# Substitutions in a nanobody against a DCD domain-containing protein

The target was a DCD domain-containing protein from Pentapetalae, or possibly one domain of it: MEYKWEENDVGGDVPEFGAIFMSNIAAKRECFKRKVFGLPSSMASFVKQVKVGMVLFLFEFEKRQLFGVYRATSDGGMNIAPHAINSSGKRFSAQVRFTPIWICRPLFENEFREAIKENYFSTKKFHFGLSKEQVRRLLHLFSTRKLNDMLAPRQMTRVVTGEFGNGTF

The starting nanobody, numbered sequentially along the chain, was: QVQLVESGGGLVQSGDSLRLSCTASGRTINQYTMGWYRQAPGKRRELVADIRTSTDNPYADSVKGRFTISRDNTKDTVYLQMNSLKPEDTAVYYCNALNLSPLDRYWGKGTQVTVSS

This is the structural model for those sequences.
């Protein structure tokens, strides 16, 4: 995925209040196991602008689902967890630590597109930096998808990793 | 608006204890996720401890068993009890408040903790 982060005077190109990170299905499990999100090293300048405390989301690009809601627990940087994230033979070495805030059912693209419509620069490609208003719109969508807070810690781990049972939600 | 003021930092010796306080003004903080972060010279800011409205508080591995986060919502204050301090704990410690509805995020200005050997 190519982004023109050097053209960063628009809110969509620069993480202002939040950011989207990307994975495929396989890498998503590793992200949650290691509690680290990553992007390719070509995105290092973008990731280094992600600051501790920002609201984060994970876009899984094979099913085009958005997962939320997370909080950055470090500034973005390189190789925070070396060898932790590998997607399709490529290292995702530009990384940030995170922790979940809400444990939610994911959004499909037709559900989240309007919330970040300013970020789209083609039919299927969008910038990952989020303004405060865009984060607010996404939080509104996720607010009706929160899972029960009474879940056991073991089930909470499975939900975070995307291993929740078929058809129970 | 929420303003966060940290206190309780200082210079101590290895093995000593300190208690940091973070007091909020402007709004009650009982709905906020509160946390302590630290930044050592030349390093990035990192989580120390986070306290949620639930019972499960994440801690950094390097501080587990030595540090305890707690809150007193009647005083709008979050504490960090730091026991068995080590030179590696030397850093500026920052308080953070996050609420998602409404979406608010605040940082304190930080308090210096210096641990000499």
């Amino acid at each position: 995925m190519e982004y023109k982060w050097e053209e960063n005077d628009v809110g969509g190109d620069v993480p202002e209040f939040g950011a989207i990170f990307m994975s495929n299905i396989a890498a998503k499990r590793e992200c949650f196991k290691r509690k680290v999100f990553g992007l390719p090293s070509s995105m290092a300048s973008f990731v280094k602008q992600v600051k501790v405390g920002m609201v984060l989301f994970l876009f899984e690009f094979e099913k085009r689902q958005l997962f939320g809601v997370y909080r950055a627990t470090s500034d973005g940087g390189m190789n925070i967890a070396p060898h932790a994230i590998n997607s399709s033979g490529k290292r995702f070495s530009a990384q940030v630590r995170f922790t979940p805030i809400w444990i939610c059912r994911p959004l499909f693209e037709n559900e989240f597109r309007e919330a970040i419509k300013e970020n789209y620069f083609s039919t299927k490609k969008f910038h990952f930096g989020l303004s405060k208003e865009q984060v607010r719109r996404l939080l509104h969508l996720f607010s009706t998808r929160k899972l029960n807070d009474m879940l056991a810690p073991r089930q909470m781990t499975r939900v975070v990793t995307g291993e929740f049972g078929n058809g129970t939600f | 608006q929420v303003q966060l003021v940290e206190s309780g930092g200082g210079l101590v010796q290895s093995g000593d204890s300190l208690r940091l306080s973070c007091t909020a003004s402007g709004r009650t903080i009982n709905q906020y996720t509160m946390g302590w972060y630290r930044q050592a010279p030349g390093k990035r800011r990192e989580l120390v401890a986070d306290i949620r409205t639930s019972t499960d508080n994440p801690y950094a591995d390097s501080v587990k068993g030595r540090f305890t986060i707690s809150r007193d919502n009647t005083k709008d204050t979050v504490y960090l009890q730091m026991n068995s301090l080590k030179p590696e704990d030397t850093a500026v410690y920052y308080c953070n408040a996050l609420n998602l509805s409404p979406l608010d995020r605040y940082w304190g200005k930080g308090t210096q903790v210096t641990v000499s050997s």

All structures and changes in binding described here were computed, and none was measured.

1. Owing to D50→S in CDR2 and L100→W and R105→S in CDR3, the complex was predicted to weaken. In the starting binder, D50 formed a salt bridge with target R71, and L100 lay against the target's hydrophobic I101, W102 and L139. Binder R105 hydrogen-bonded to the target backbone at F17 and G53. The variant could not be placed reliably, and with all three sites altered, no single substitution could be blamed. The starting design remained the incumbent.

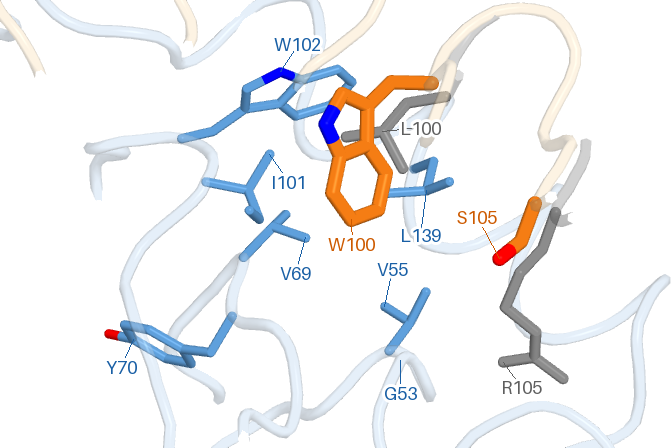
L100→W and R105→S near target G53, I101, W102 and L139, with old side chains in gray, new ones in orange and target residues in blue. In every panel, a dashed line is a polar contact in that particular model; only those that persist from model to model count as bonds in the text.

2. The substitution was R52→I in CDR2, and the computed verdict was that it stabilized binding. The arginine had hydrogen-bonded to target T99 and the backbone of target P100, whereas the isoleucine only grazed target P100 and I101. Those contacts did not explain the gain, although a compact nonpolar side chain may have cost less to hold beside that surface than a flexible, charged one. This design became the incumbent.

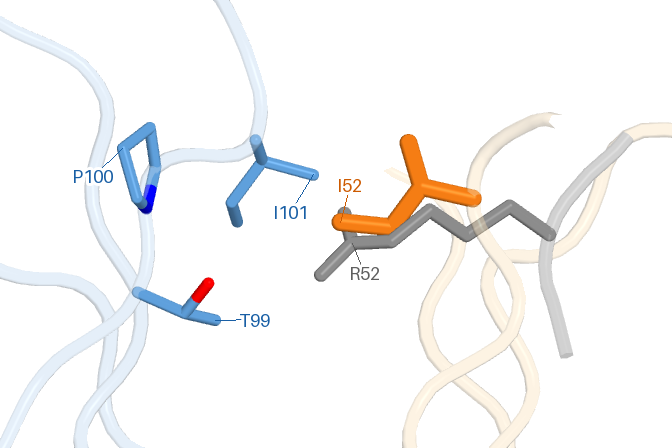
R52→I beside target T99, P100 and I101.

3. For predicted binding, T53→L in CDR2 with L100→M and R105→G in CDR3 was very harmful. Binder T53 had made no lasting contact, but L100 had occupied the hydrophobic patch around target W102, and R105 had rested on target F17 and G53. No dependable model of the complex emerged. Glycine would remove that side-chain packing and could loosen the loop, but its effect was not separated from the others. The incumbent stayed.

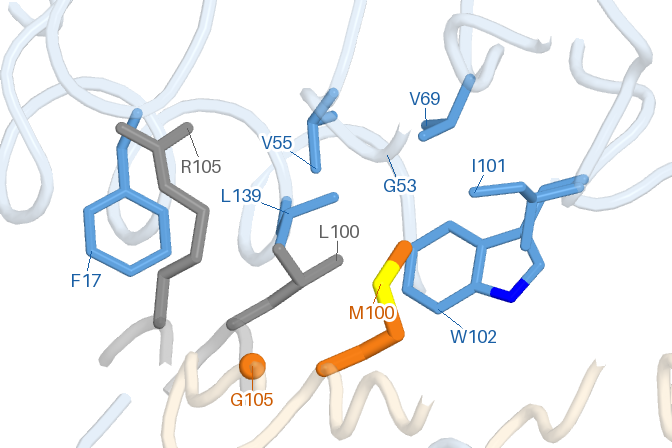
L100→M and R105→G with target F17, G53, I101, W102 and L139.

4. After P58→L in CDR2, modelled binding deteriorated sharply against the incumbent. The proline had only brushed target T99, yet the leucine variant had no convincing placement and was dropped. So slight a contact hardly accounted for the loss. The proline ring may have been holding the local backbone in shape, or there may have been too little room for leucine.

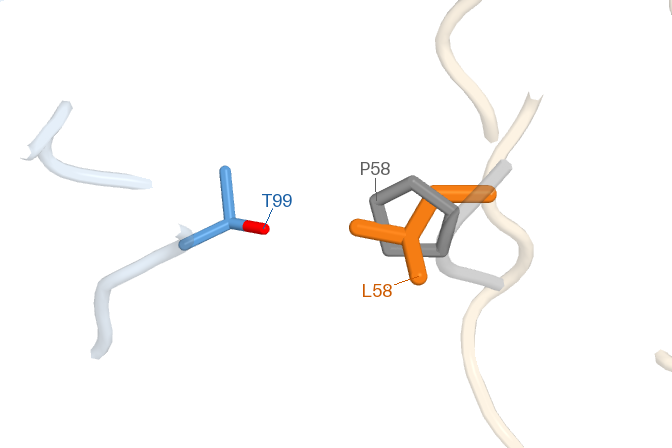
P58→L next to target T99.

5. Once the binder acquired T53→V in CDR2 and L100→V and R105→Y in CDR3, the complex was expected to be much less stable. Its geometry was uncertain, so the new contacts were unknown. Valine may have fallen short of target I101, W102 and L139, and tyrosine may have failed to replace the arginine's hydrogen bond to the backbone of target G53. An indirect effect from binder position 53 was also possible. The incumbent was kept.

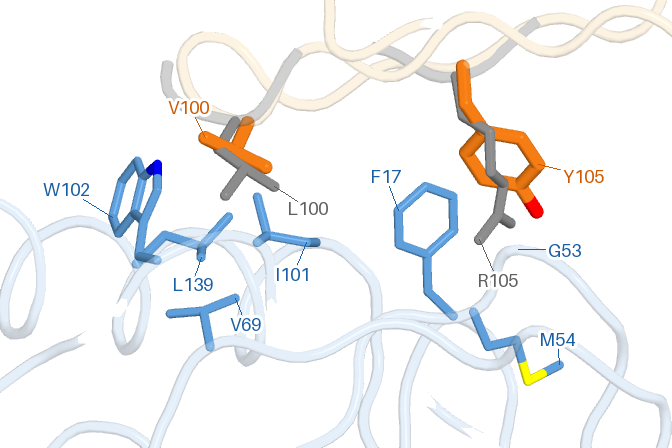
L100→V and R105→Y with target F17, G53, I101, W102 and L139.

6. With D50→S alone in CDR2, the binder was predicted to hold the target far less avidly. Serine is shorter than aspartate and uncharged, so it could not preserve the salt bridge to target R71, and the variant found no well-defined binding mode. This single substitution suggested that pairing with the target arginine mattered a great deal. Aspartate was retained.

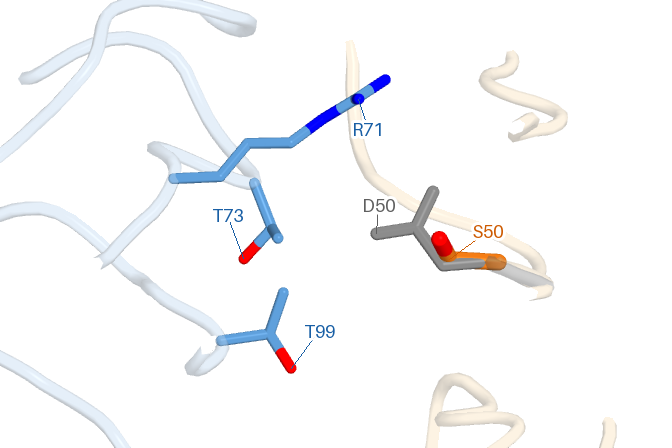
D50→S, laid onto the earlier design's pose, with target R71, T73 and T99.

7. Owing to D56→R in CDR2 and L103→P and R105→M in CDR3, the modelled complex strengthened greatly. Binder D56 had made no steady contact, whereas R56 hydrogen-bonded to the target backbone at P100 and I101. Binder P103 lost the leucine's backbone hydrogen bond to target K132, but kept its packing against target F17, K132, V135 and L139 and added R136. Binder M105 lay against target G53, without the arginine's hydrogen bond or its contact with target F17. Elsewhere, binder I52 settled onto target I101, while framework Y37 lost its packing on target R71 and T73, and framework R45 lost a backbone hydrogen bond to target D75. Proline may have stiffened CDR3 in a suitable shape, but the credit could not be divided. All three substitutions passed into the new incumbent.

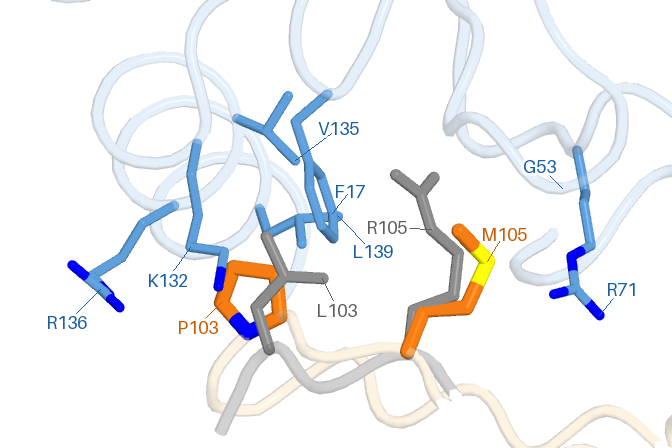
L103→P and R105→M with target F17, G53, K132, V135, R136 and L139.

8. For N96→E in CDR3, the computed verdict was strongly destabilizing. The asparagine had hydrogen-bonded to target R71, and although glutamate might seem a natural partner for arginine, the variant could not be positioned with confidence. Its longer side chain may have overshot, or its charge may have been unwelcome with binder D50 near the same arginine. The substitution was discarded.

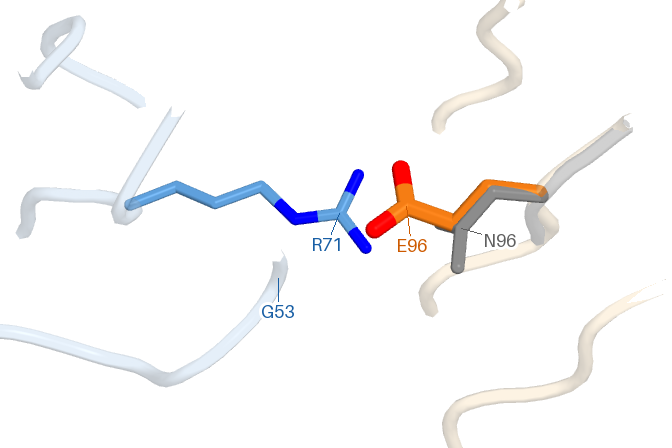
N96→E, laid onto the earlier design's pose, with target G53 and R71.

9. For binding to the target, L100→F in CDR3 was predicted to be very harmful. Phenylalanine kept the leucine's contacts with target I101, W102 and L139 and also reached V69, but binder P103 lost its contact with target V135. The larger, rigid ring may have pushed the neighboring part of the loop out of place, so that touching more of the target gave a poorer fit. Leucine stayed.

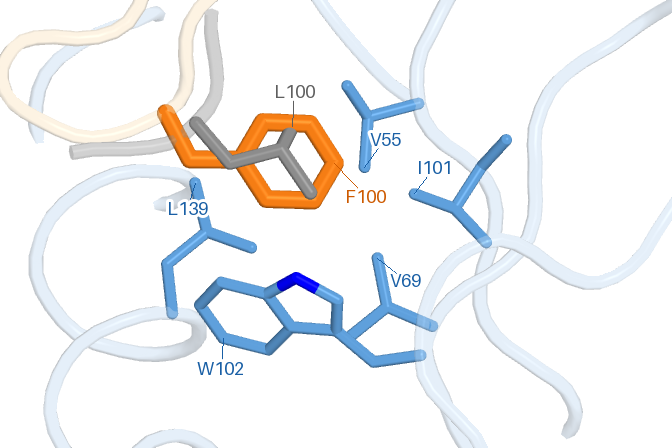
L100→F among target V55, V69, I101, W102 and L139.

10. After R56→Q in CDR2, computed binding held roughly steady, and the incumbent was unchanged. Glutamine gave up the arginine's hydrogen bonds to the target backbone at P100 and I101 and made no persistent contact of its own. Those bonds therefore seemed to be worth little, as often happens where water competes for them, and they were probably not the source of the gain in design 7.

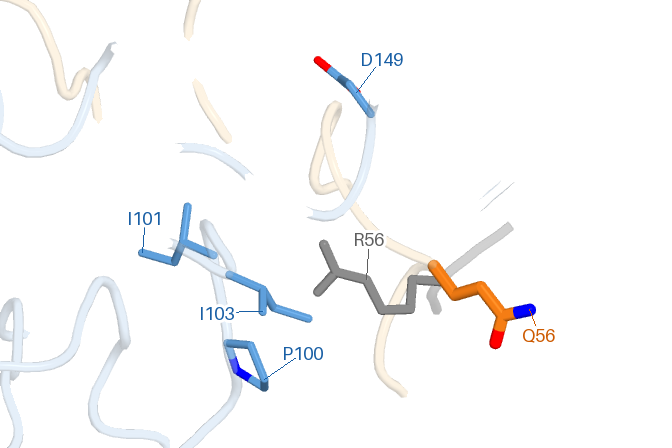
R56→Q near target P100, I101, I103 and D149.

11. Once CDR3 acquired P103→F, D104→N and M105→A, the complex was expected to be far less stable. Binder F103 covered much the same surface as the proline, gaining target V55 and losing R136. Neutral N104 gave up the aspartate's salt bridge to target K132, and A105 no longer reached target G53. The lost charge pair, the lost packing and the bulkier, less constrained residue at 103 were all plausible causes. None of the substitutions was kept.

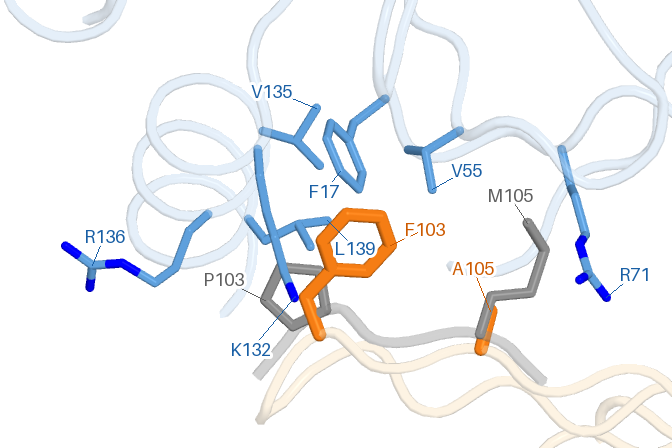
P103→F and M105→A with target F17, V55, K132, V135, R136 and L139.

12. With I52→N in CDR2 and N96→I and D104→A in CDR3, the binder was predicted to bind much less avidly. In the incumbent, these positions had supplied nonpolar packing on target I101, a hydrogen bond to target R71 and the salt bridge to target K132, respectively. Each replacement lacked the chemistry for its predecessor's role, but there was no trustworthy structure and no way to tell which mattered most. The incumbent stood.

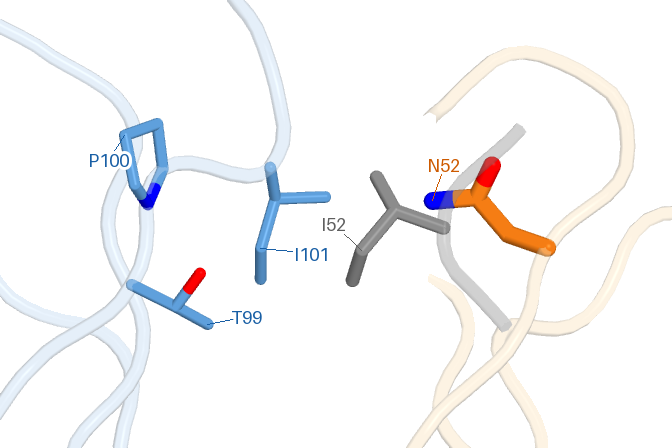
I52→N, laid onto the earlier design's pose, with target T99, P100 and I101.

13. Owing to D50→Q in CDR2 and N96→D and L100→V in CDR3, the computed complex weakened greatly. In the incumbent's model, D50 only skimmed target R71 and T99, N96 hydrogen-bonded to that arginine, and L100 filled its hydrophobic patch. The variant's placement was unresolved. Moving the negative charge from binder position 50 to 96 may have suited target R71 poorly, and valine may again have been too short. The design was set aside.

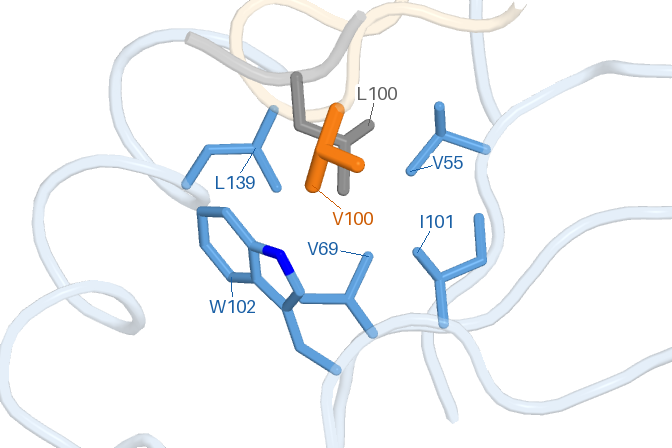
L100→V, laid onto the earlier design's pose, with target V55, V69, I101, W102 and L139.

14. The substitution was S101→G in CDR3, and the predicted verdict was about neutral. Serine had made only glancing contact with target W102, and glycine made none that lasted. The side chain apparently contributed little, and the incumbent was retained with its serine.

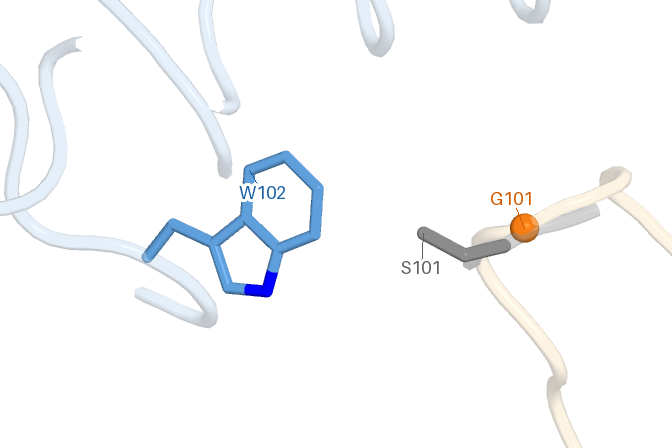
S101→G beside target W102.

15. For modelled binding, R56→Y in CDR2 was beneficial. Tyrosine exchanged the arginine's hydrogen bonds to the target backbone for one to target T99, and it packed against target P100. Aromatic rings often sit well on proline, so this packing may have supplied something that neither arginine nor glutamine had offered. This design became the incumbent.

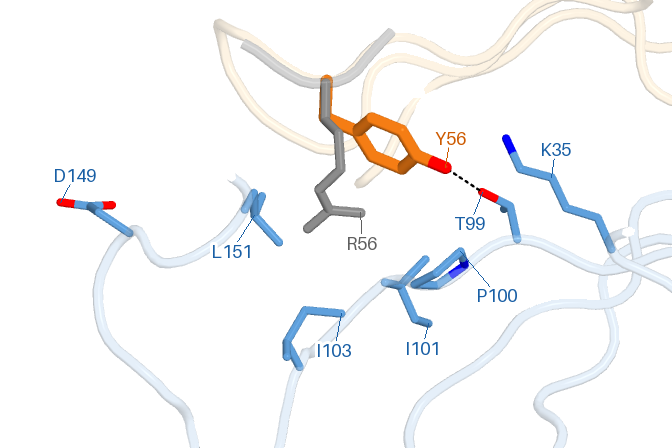
R56→Y with target K35, T99, P100, I101 and L151.

The best design overall was design 15, which carried R52→I, D56→Y, L103→P and R105→M. Its interface was modelled with confidence, and it was predicted to bind far better than the starting nanobody.

Its sequence was: QVQLVESGGGLVQSGDSLRLSCTASGRTINQYTMGWYRQAPGKRRELVADIITSTYNPYADSVKGRFTISRDNTKDTVYLQMNSLKPEDTAVYYCNALNLSPPDMYWGKGTQVTVSS

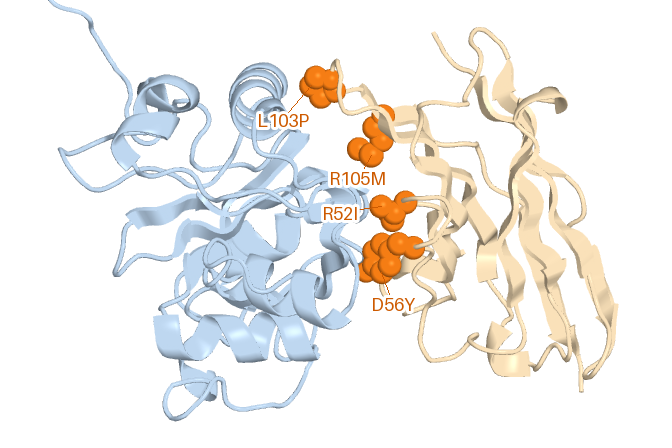
The whole final complex, with the target in pale blue, the binder in pale orange and the side chains that differ from the start as orange spheres.

The predictions favored a binder that met target R71 with short polar side chains, an aspartate at 50 and an asparagine at 96, supported by binder Y37 and L98. On the hydrophobic patch of target I101, W102 and L139, they favored leucine at 100. Beside target T99, P100 and I101, they preferred a nonpolar isoleucine at 52 and an aromatic, hydrogen-bonding tyrosine at 56, each backed by a single substitution. Framework Y37, R44, R45, L47 and W107 completed the interface around target V52 and T73 to G76, but were never varied.

In the rest of CDR3, the favored combination placed P103 against target F17 and the helix bearing V135, R136 and L139, an acidic D104 opposite target K132, and M105 over target F17 and G53, although these positions were only changed in groups. The substitutions most clearly to avoid were D50→S, P58→L, N96→E and L100→F, each of which alone caused a large loss in predicted binding.